What the predictions favor in an antibody against a Legionella DUF1311 protein

The target is a DUF1311 domain-containing protein from Legionella, possibly just one domain of it: MINMKLKATLIACLSVLTLSSYANSSENKEVILQQCHDLASTVASLVSSQAKKTCAEKLVIASLHIDTAADWIVEDVHSAAKQELDNAIYSLQYAELNSCNRYIQISHSKLEAQRIKSLL

The starting antibody Fv, numbered sequentially along each chain: VH: EVQLVESGGGLVQPGGSLRLSCAASGFTLSALVMHWVRQAPGKGLEWVASIHVPSGPTSYADSVKGRFTISADTSKNTAYLQMNSLRAEDTAVYYCARAEYDPGTGSKFIGYWGQGTLVTVSS VL: DIQMTQSPSSLSASVGDRVTITCRASQSISNRLAWYQQKPGKAPKLLIYSTSTLQSGVPSRFSGSRSGTDFTLTISSLQPEDFATYYCQQSYLLRRTFGQGTKVEIK

Folding the sequences together gives this model.
């Protein structure tokens, strides 16, 4: 029961974790691409709520890097995709640590970027 | 103001080669996506190639893969399309285009087009 | 590759008519679809990106919508300057693909 709740909580926080056990060839590439695009859009949606200019800028940078990672994944250049996701993670971590609005959603987005990177 | 100017089109025989240039002004050609899109006379738009400037990733339409190469030279603010082993079906107006990134939606789209340059492949 | 199936290939309409053009993607592309207008001898011009976001300077009579993988461009009241060919394009993958185009002609 406790183990089931812990796993359910982790799955609820990282919805794609259930897909990591199925990470495979080109069919799973489409799912990973969708997750990158969705994450880029989610991060972009946080920009309008920012009061600090530097917070807005970091979120824009993160969103662009996540979207660019999708292009590298399409071309099967996983090392470059991972580097783009690392750049996004660094920008999200800055926002997380610098009193940016919606910090819970920023933290969630950072974890999602890390999870997507682990699938590559 | 953003401008894209294609050049290098002309008449070429089948099996020949041609290099198109896309000179950019009003912005620096770096860390962005450029496209080549062609349009055969009386036909629709066909995407040809894309590049993340300056060195990739690149992607090509199946109809041109192995024959065409997209590249960029940031020191000249210019993108290129090298076209080898040309065929009659490559006859088209060739446009270069710049992708925009919208931070409001988190997506890219083509925001700027050049005027086009005509390539005619004929014996 | 993602195929974009656009319909109709042409239509005739009068000034003031409501015009609807559809485009179907062969797979999910989220909201990553753009609409372009092209007049003879000119480069394409962006109208709408991300399904429904109007480009700056585009009249509000243009609108875009989505239902699943079906995308719609609507011109609520056709004007003389709107007689052109319209293309959809998916922007989900780096390898972009266009619909075949819809020519809107004067009736």
């Amino acid at each position: 029961m406790i183990n089931m709740k812990l796993k359910a909580t982790l799955i609820a926080c990282l919805s794609v974790l259930t897909l990591s056990s199925y990470a495979n060839s080109s069919e799973n590439k489409e799912v990973i691409l969708q997750q990158c695009h969705d994450l880029a859009s989610t991060v972009a949606s946080l920009v309008s709520s920012q009061a600090k200019k530097t917070c807005a800028e970091k979120l824009v940078i993160a969103s662009l890097h996540i979207d660019t990672a999708a292009d590298w994944i399409v071309e099967d250049v996983h090392s470059a995709a991972k580097q783009e996701l690392d750049n996004a993670i660094y920008s999200l971590q800055y926002a997380e640590l610098n009193s940016c609005n919606r910090y819970i959603q920023i933290s969630h987005s950072k974890l999602e970027a890390q999870r997507i990177k682990s699938l590559l | 103001e953003v401008q894209l100017v294609e050049s290098g089109g002309g008449l070429v025989q089948p099996g020949g080669s041609l290099r198109l240039s896309c000179a950019a002004s009003g912005f620096t050609l770096s860390a962005l996506v450029m496209h080549w899109v062609r349009q055969a006379p009386g036909k629709g738009l066909e995407w040809v190639a894309s590049i993340h400037v300056p060195s990739g990733p690149t992607s090509y339409a199946d109809s041109v893969k192995g024959r065409f190469t997209i590249s960029a030279d940031t020191s000249k603010n210019t993108a290129y399309l090298q076209m080898n082993s040309l065929r009659a079906e490559d006859t088209a107006v060739y446009y270069c285009a710049r992708a925009e990134y919208d931070p409001g939606t988190g997506s890219k789209f083509i925001g700027y087009w050049g005027q086009g340059t005509l390539v005619t492949v004929s014996s | 590759d993602i195929q974009m199936t656009q319909s109709p290939s042409s239509l005739s309409a009068s000034v003031g008519d409501r015009v609807t053009i559809t485009c179907r993607a062969s797979q999910s592309i989220s909201n990553r679809l753009a609409w372009y207008q092209q007049k003879p001898g000119k480069a394409p011009k962006l109208l709408i990106y991300s399904t429904s976001t109007l480009q700056s300077g585009v009249p509000s009579r243009f609108s875009g919508s989505r239902s699943g993988t079906d995308f719609t461009l609507t011109i609520s009241s056709l004007q003389p300057e709107d007689f052109a060919t319209y293309y959809c394009q998916q922007s989900y993958l780096l390898r972009r693909t266009f619909g075949q185009g819809t020519k809107v002609e004067i009736k």

Every structure and outcome here is a model's prediction, with nothing measured in the lab.

What does light Y92N do? In CDR-L3, Tyr92 hydrogen-bonds to target Gln34 and lies against target His37, which its backbone also bonds to. Predicted affinity is much lower, so the starting design remains the running best. Asn92 keeps its hold on His37 but loses Gln34. A small amide probably cannot cover this stretch of helix as a broad aromatic ring does.

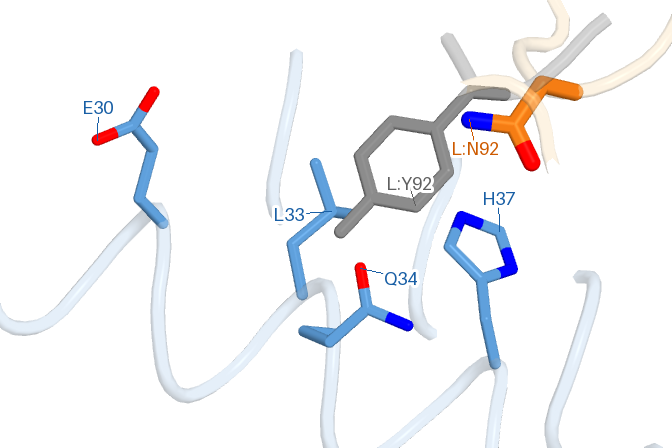
Light Y92N near target Leu33, Gln34 and His37, with the old side chain gray, the new one orange and the target's residues blue. The close-ups each come from a single predicted structure, whose polar contacts are dashed; the text counts only contacts that most of the models share.

How does heavy Y101F fare? Tyr101, in CDR-H3, rests against target Ser63 and Leu64 and hydrogen-bonds to Ser63. Predicted binding is improved, and this design becomes the running best. Phe101 gives up the hydrogen bond, keeps both neighbors and adds target Val60. The patch is largely nonpolar, so it likely suits a bare ring better than one carrying a hydroxyl that must shed water.

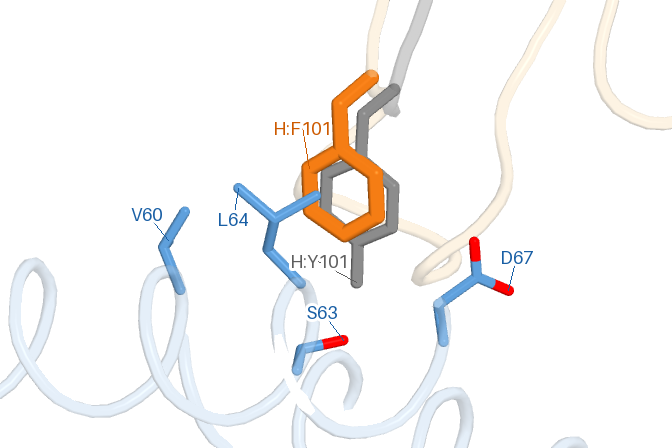
Heavy Y101F beside target Val60, Ser63, Leu64 and Asp67.

What happens with heavy G56L/G106H/K108F and light R32N? Gly56 grazes target Trp72, and Gly106 skims target Ala40, Ala44, Ser63 and Asp67. Lys108 and Arg32 each form a salt bridge with Asp67, and Arg32 also bonds to target His37. This design is far less likely to bind, by the model, and is dropped. It yields no reliable complex to inspect. Removing the positive charges around Asp67 could be responsible, as could crowding where the glycines sat.

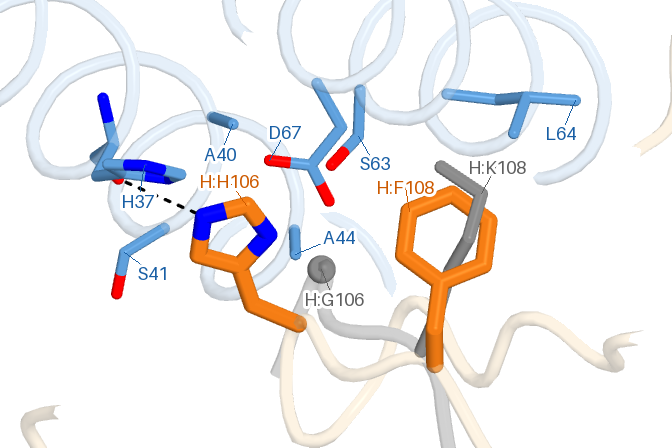
Heavy G106H/K108F with target His37, Ala40, Ala44, Ser63, Leu64 and Asp67.

What about light S30D/L93I? Ser30, in CDR-L1, has no lasting contact with the target, while Leu93 only brushes target Asp71 and Val74. The result is a better predicted binder and the new running best. Asp30 hydrogen-bonds to target Gln34, despite the like charge of target Asp38 nearby, and Ile93 settles against Val74. Heavy Lys108 gains bonds to target Thr68 and Asp71, and light Tyr92 reaches target Leu33, though light Arg32 loses its hydrogen bond to target His37. The pair may seat the antibody more snugly, but neither swap can be credited alone.

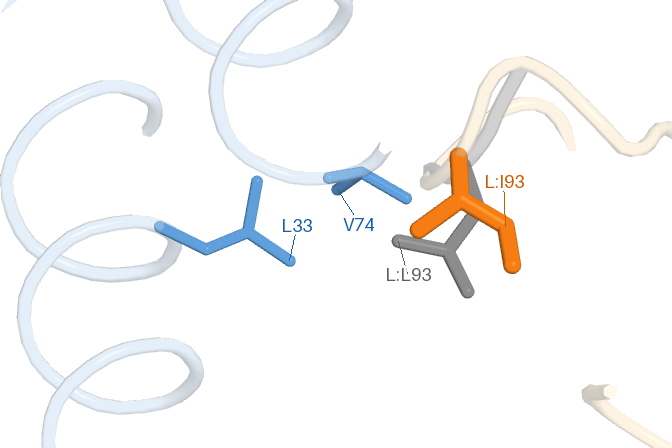
Light L93I with target Leu33 and Val74.

Where does heavy V33Y/H52Y/P57L/G104R lead? Val33, in CDR-H1, makes no consistent contact. In CDR-H2, His52 lies against target Thr68 and hydrogen-bonds to target Asp71, while Pro57 touches target Trp72 and Glu75. Gly104 just grazes target Ala44. This design is predicted to bind more tightly and takes over as the running best.

Tyr33 now covers target Thr68, Asp71 and Trp72, hydrogen-bonding to the last two. Tyr52 meets Thr68 and Trp72 and bonds to target Glu84, and Leu57 sits against Trp72 and target Val77. Arg104 stays at the fringe. Light Leu94 also gains contact with Trp72, and light Arg32 recovers its bond to target His37. Enclosing the large indole of Trp72 is a plausible source of the gain, though the swaps are not separated.

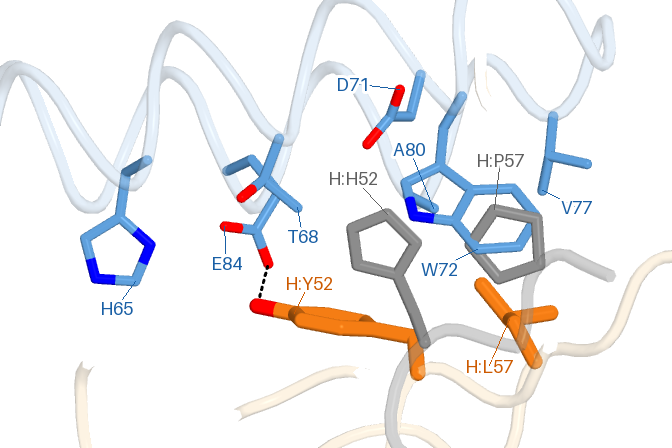
Heavy H52Y/P57L among target Thr68, Asp71, Trp72, Val77 and Glu84.

How does the model respond to heavy Y52K with light R32M? Tyr52 spans target Thr68, Trp72 and Glu84, and Arg32 links target His37 and Asp67. Predicted binding is sharply reduced, and the running best stands. The antibody shifts on the target, leaving Lys52 with only a hydrogen bond to Thr68 and Met32 with no persistent partner. Heavy Tyr33 lets go of Trp72 as well. Losing both an aromatic wall and a salt bridge probably loosens the two chains' grip together.

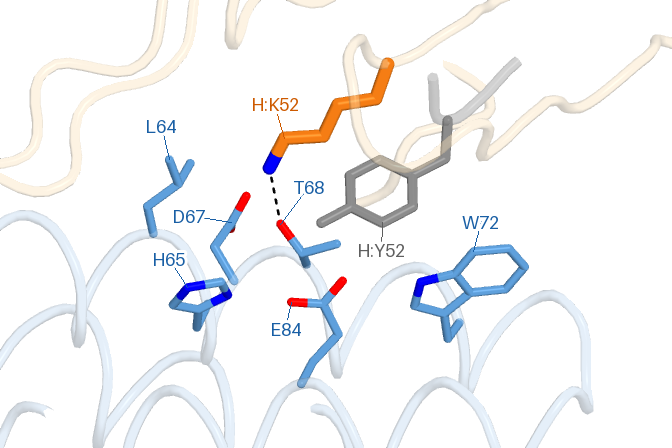
Heavy Y52K with target Asp67, Thr68, Trp72 and Glu84.

What comes of heavy S55T/T105S/K108R and light I93D? Ser55 has no regular target partner, and the backbone of Thr105 bonds to target Ser41. Lys108 bridges target Asp67 and Asp71 and bonds to target Thr68, while Ile93 touches target Val74. The design is a much poorer predicted binder and is set aside. Thr55 and Ser105 behave like their predecessors. Arg108 keeps Asp67 and Thr68 but misses Asp71, and heavy Tyr52 loses its bond to target Glu84. Asp93 still touches Val74, placing a charge against a nonpolar side chain. That mismatch and the lost bridge are both reasonable suspects.

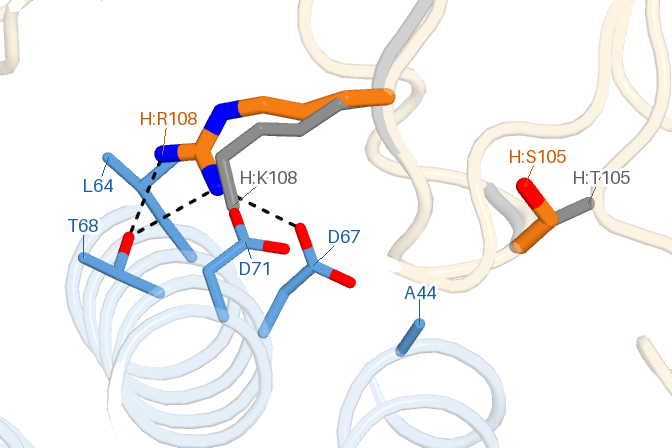
Heavy T105S/K108R with target Ala44, Asp67, Thr68 and Asp71.

What is the effect of heavy S59Y with light R95K? Both old residues engage target Glu75, Ser59 by a hydrogen bond and Arg95 by a salt bridge. Predicted affinity is lower, so neither swap is kept. Tyr59 retains the hydrogen bond and leans on Glu75, but Lys95 no longer holds the target. Lysine may lack the reach and forked tip with which arginine grips this carboxylate, although the bulkier tyrosine could also contribute.

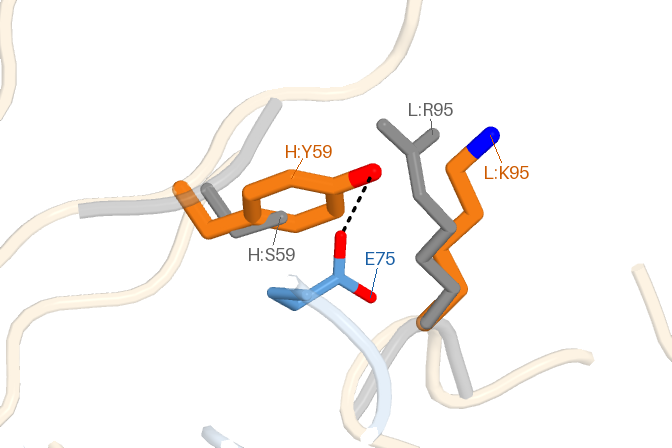
Heavy S59Y and light R95K beside target Glu75.

What does heavy L29I do? Leu29, in CDR-H1, has no sustained contact with the target. Predicted binding is essentially unchanged, and the running best keeps its leucine. Ile29 is equally uninvolved, as might be expected of a conservative swap outside the interface.

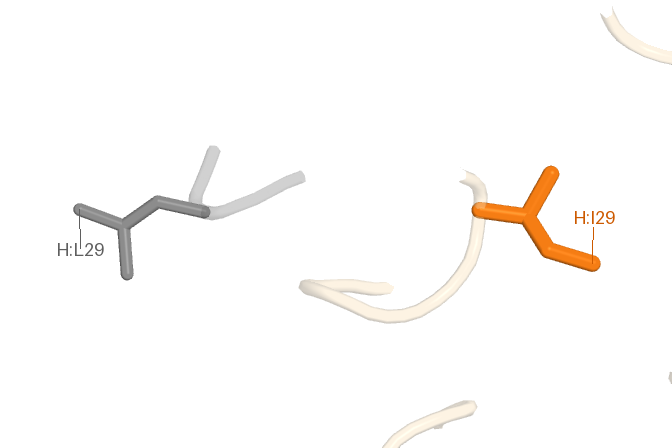
Heavy L29I, with the old binder laid onto the new pose and no target residue close enough to draw.

How does heavy S59Y/F101Y turn out? Ser59 hydrogen-bonds to target Glu75, and Phe101 lies across target Val60, Ser63 and Leu64. The model finds this design far less likely to bind, and it goes no further. Tyr59 touches Glu75 without bonding to it this time. Tyr101 hydrogen-bonds to Ser63 and the nearby target backbone and touches target Asp67, but leaves Val60. This fits the earlier preference for phenylalanine, although Tyr59 may share the blame. Extra hydrogen bonds need not make a better design.

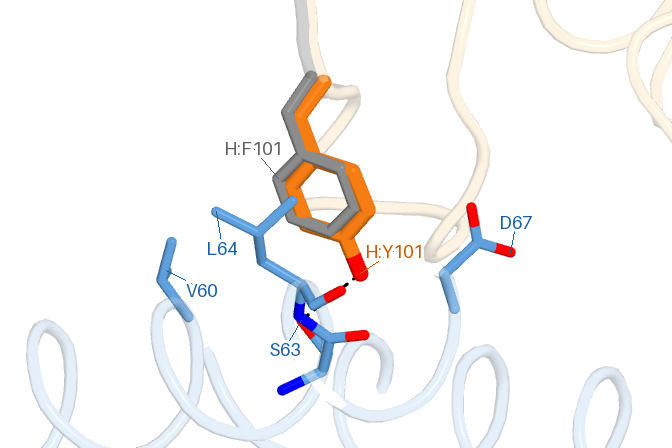
Heavy F101Y with target Val60, Ser63, Leu64 and Asp67.

What happens with light D30F/R95D? Asp30 bonds to target Gln34 close to target Asp38, and Arg95 pairs with target Glu75. The design is predicted to bind much more weakly, leaving the running best in place. Phe30 rests on Gln34 without a hydrogen bond, and Asp95 makes no lasting contact. Light Tyr92 also loses its bond to Gln34, and heavy Tyr33 releases target Trp72. Reversing the charge that faces Glu75 likely costs more than is gained by removing the repulsion near Asp38.

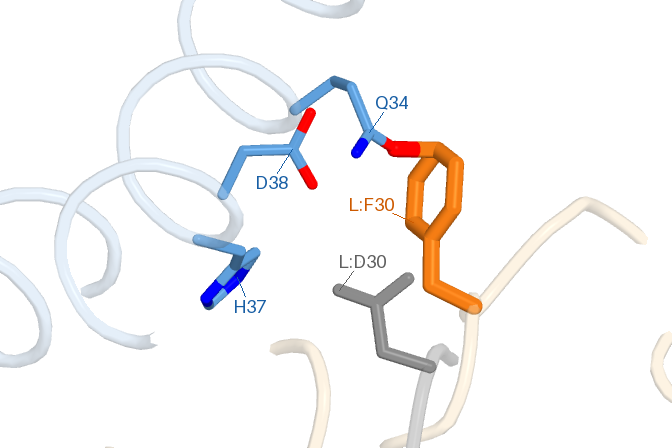
Light D30F near target Gln34, His37 and Asp38.

And heavy G106D/K108L? In CDR-H3, Gly106 passes lightly over target Ala40, Ala44, Ser63 and Asp67, while Lys108 ties together target Asp67, Thr68 and Asp71. Predicted affinity is far lower, and both swaps are discarded. Asp106 fits against Ala40 and Ala44 and bonds to target Ser41, but brings a negative charge close to Asp67, and heavy Thr105 loses its own bond to Ser41. Leu108 touches only target Leu64. The loop has traded a positive charge for a negative one beside an acidic patch, which probably outweighs the new contacts.

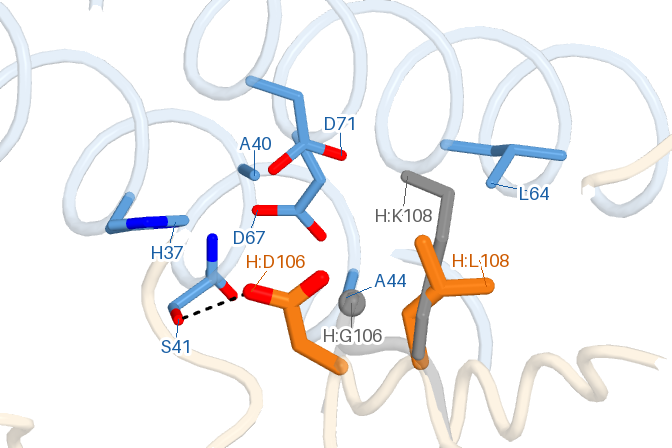
Heavy G106D/K108L with target Ala40, Ser41, Ala44, Leu64, Asp67 and Asp71.

What follows from heavy L29M/L57E/S59T and light R32Q? Leu29 is outside the interface, Leu57 touches target Trp72 and Val77, and Ser59 bonds to target Glu75. Arg32 holds target His37 and Asp67. This is a poorer predicted binder, so the running best is retained. Met29 stays uninvolved, and Thr59 keeps the Glu75 bond while adding Trp72. Glu57 exchanges Val77 for target Ala80, and Gln32 bonds to His37 but cannot form the salt bridge. The backbone bonds from heavy Thr105 and light Leu94 to the target also disappear. The missing bridge and a charge in a nonpolar spot are the likeliest costs.

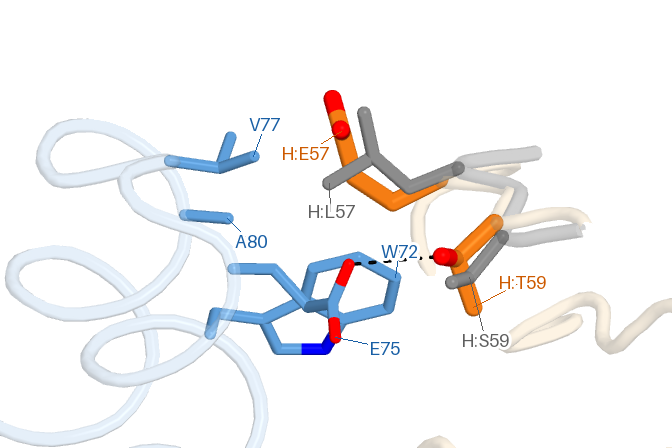
Heavy L57E/S59T with target Trp72, Glu75, Val77 and Ala80.

How does heavy Y33V/L57P/F101T with light D30S compare? Tyr33 and Leu57 flank target Trp72, Phe101 covers the patch around target Leu64, and Asp30 bonds to target Gln34. Predicted binding is greatly reduced, and the swaps are not carried forward. The model cannot place the antibody with any certainty, so there are no new contacts to read. Stripping aromatic rings from separate patches may simply leave too little surface to match the target.

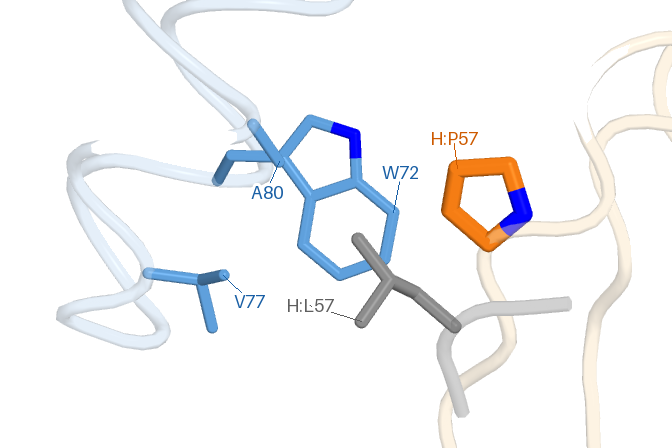
Heavy L57P with target Trp72, Val77 and Ala80.

What does light Y92W do? Tyr92 lies along target Leu33 and His37, with a hydrogen bond to target Gln34 and a backbone bond to His37. Predicted affinity is about the same, and the running best keeps its tyrosine. Trp92 loses the Gln34 hydrogen bond but lies against all three residues and preserves the backbone bond. Set beside the result for asparagine, this suggests that a large ring matters more here than that particular hydrogen bond.

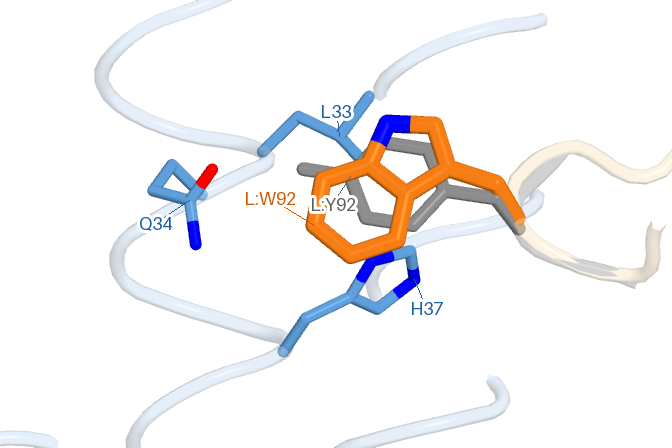
Light Y92W beside target Leu33, Gln34 and His37.

The best design overall carries heavy V33Y/H52Y/P57L/Y101F/G104R and light S30D/L93I. It is a far better predicted binder than the start, with a confidently modelled interface. Its sequence is: VH: EVQLVESGGGLVQPGGSLRLSCAASGFTLSALYMHWVRQAPGKGLEWVASIYVPSGLTSYADSVKGRFTISADTSKNTAYLQMNSLRAEDTAVYYCARAEFDPRTGSKFIGYWGQGTLVTVSS VL: DIQMTQSPSSLSASVGDRVTITCRASQSIDNRLAWYQQKPGKAPKLLIYSTSTLQSGVPSRFSGSRSGTDFTLTISSLQPEDFATYYCQQSYILRRTFGQGTKVEIK

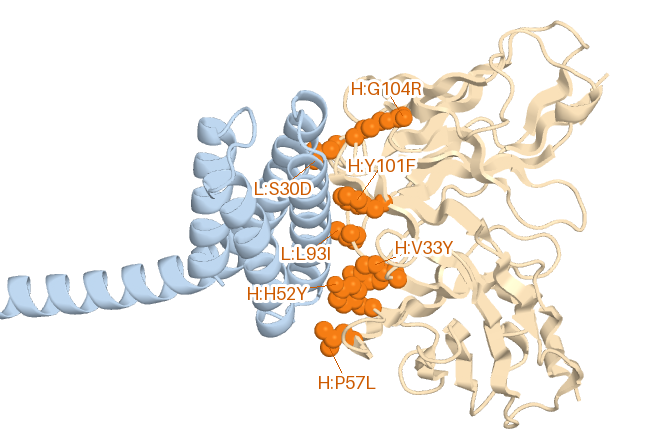
The whole final complex, with the target pale blue, the binder pale orange and side chains that differ from the start as orange spheres.

The predictions favor aromatic and nonpolar side chains over this target's exposed helical patches. Single swaps give the clearest evidence: phenylalanine over tyrosine at heavy 101, facing target Val60 and Leu64, and tyrosine or tryptophan over asparagine at light 92, beside target Leu33 and His37. Grouped swaps support tyrosines at heavy 33 and 52 and leucine at heavy 57 around target Trp72, along with isoleucine at light 93 against target Val74 and aspartate at light 30 bonding to target Gln34.

They also favor positive charges along the target's acidic stripe: heavy Lys108 and light Arg32 at Asp67, heavy Lys108 and the untested light Arg96 at Asp71, and light Arg95 at Glu75. Every design that replaces Lys108, Arg32 or Arg95 has lower predicted affinity, even when the charge is kept, though always with other swaps alongside. By the model, it is best to avoid removing these bridges, shrinking the aromatic rings, putting tyrosine at heavy 59, or adding acids at heavy 57, heavy 106, light 93 or light 95.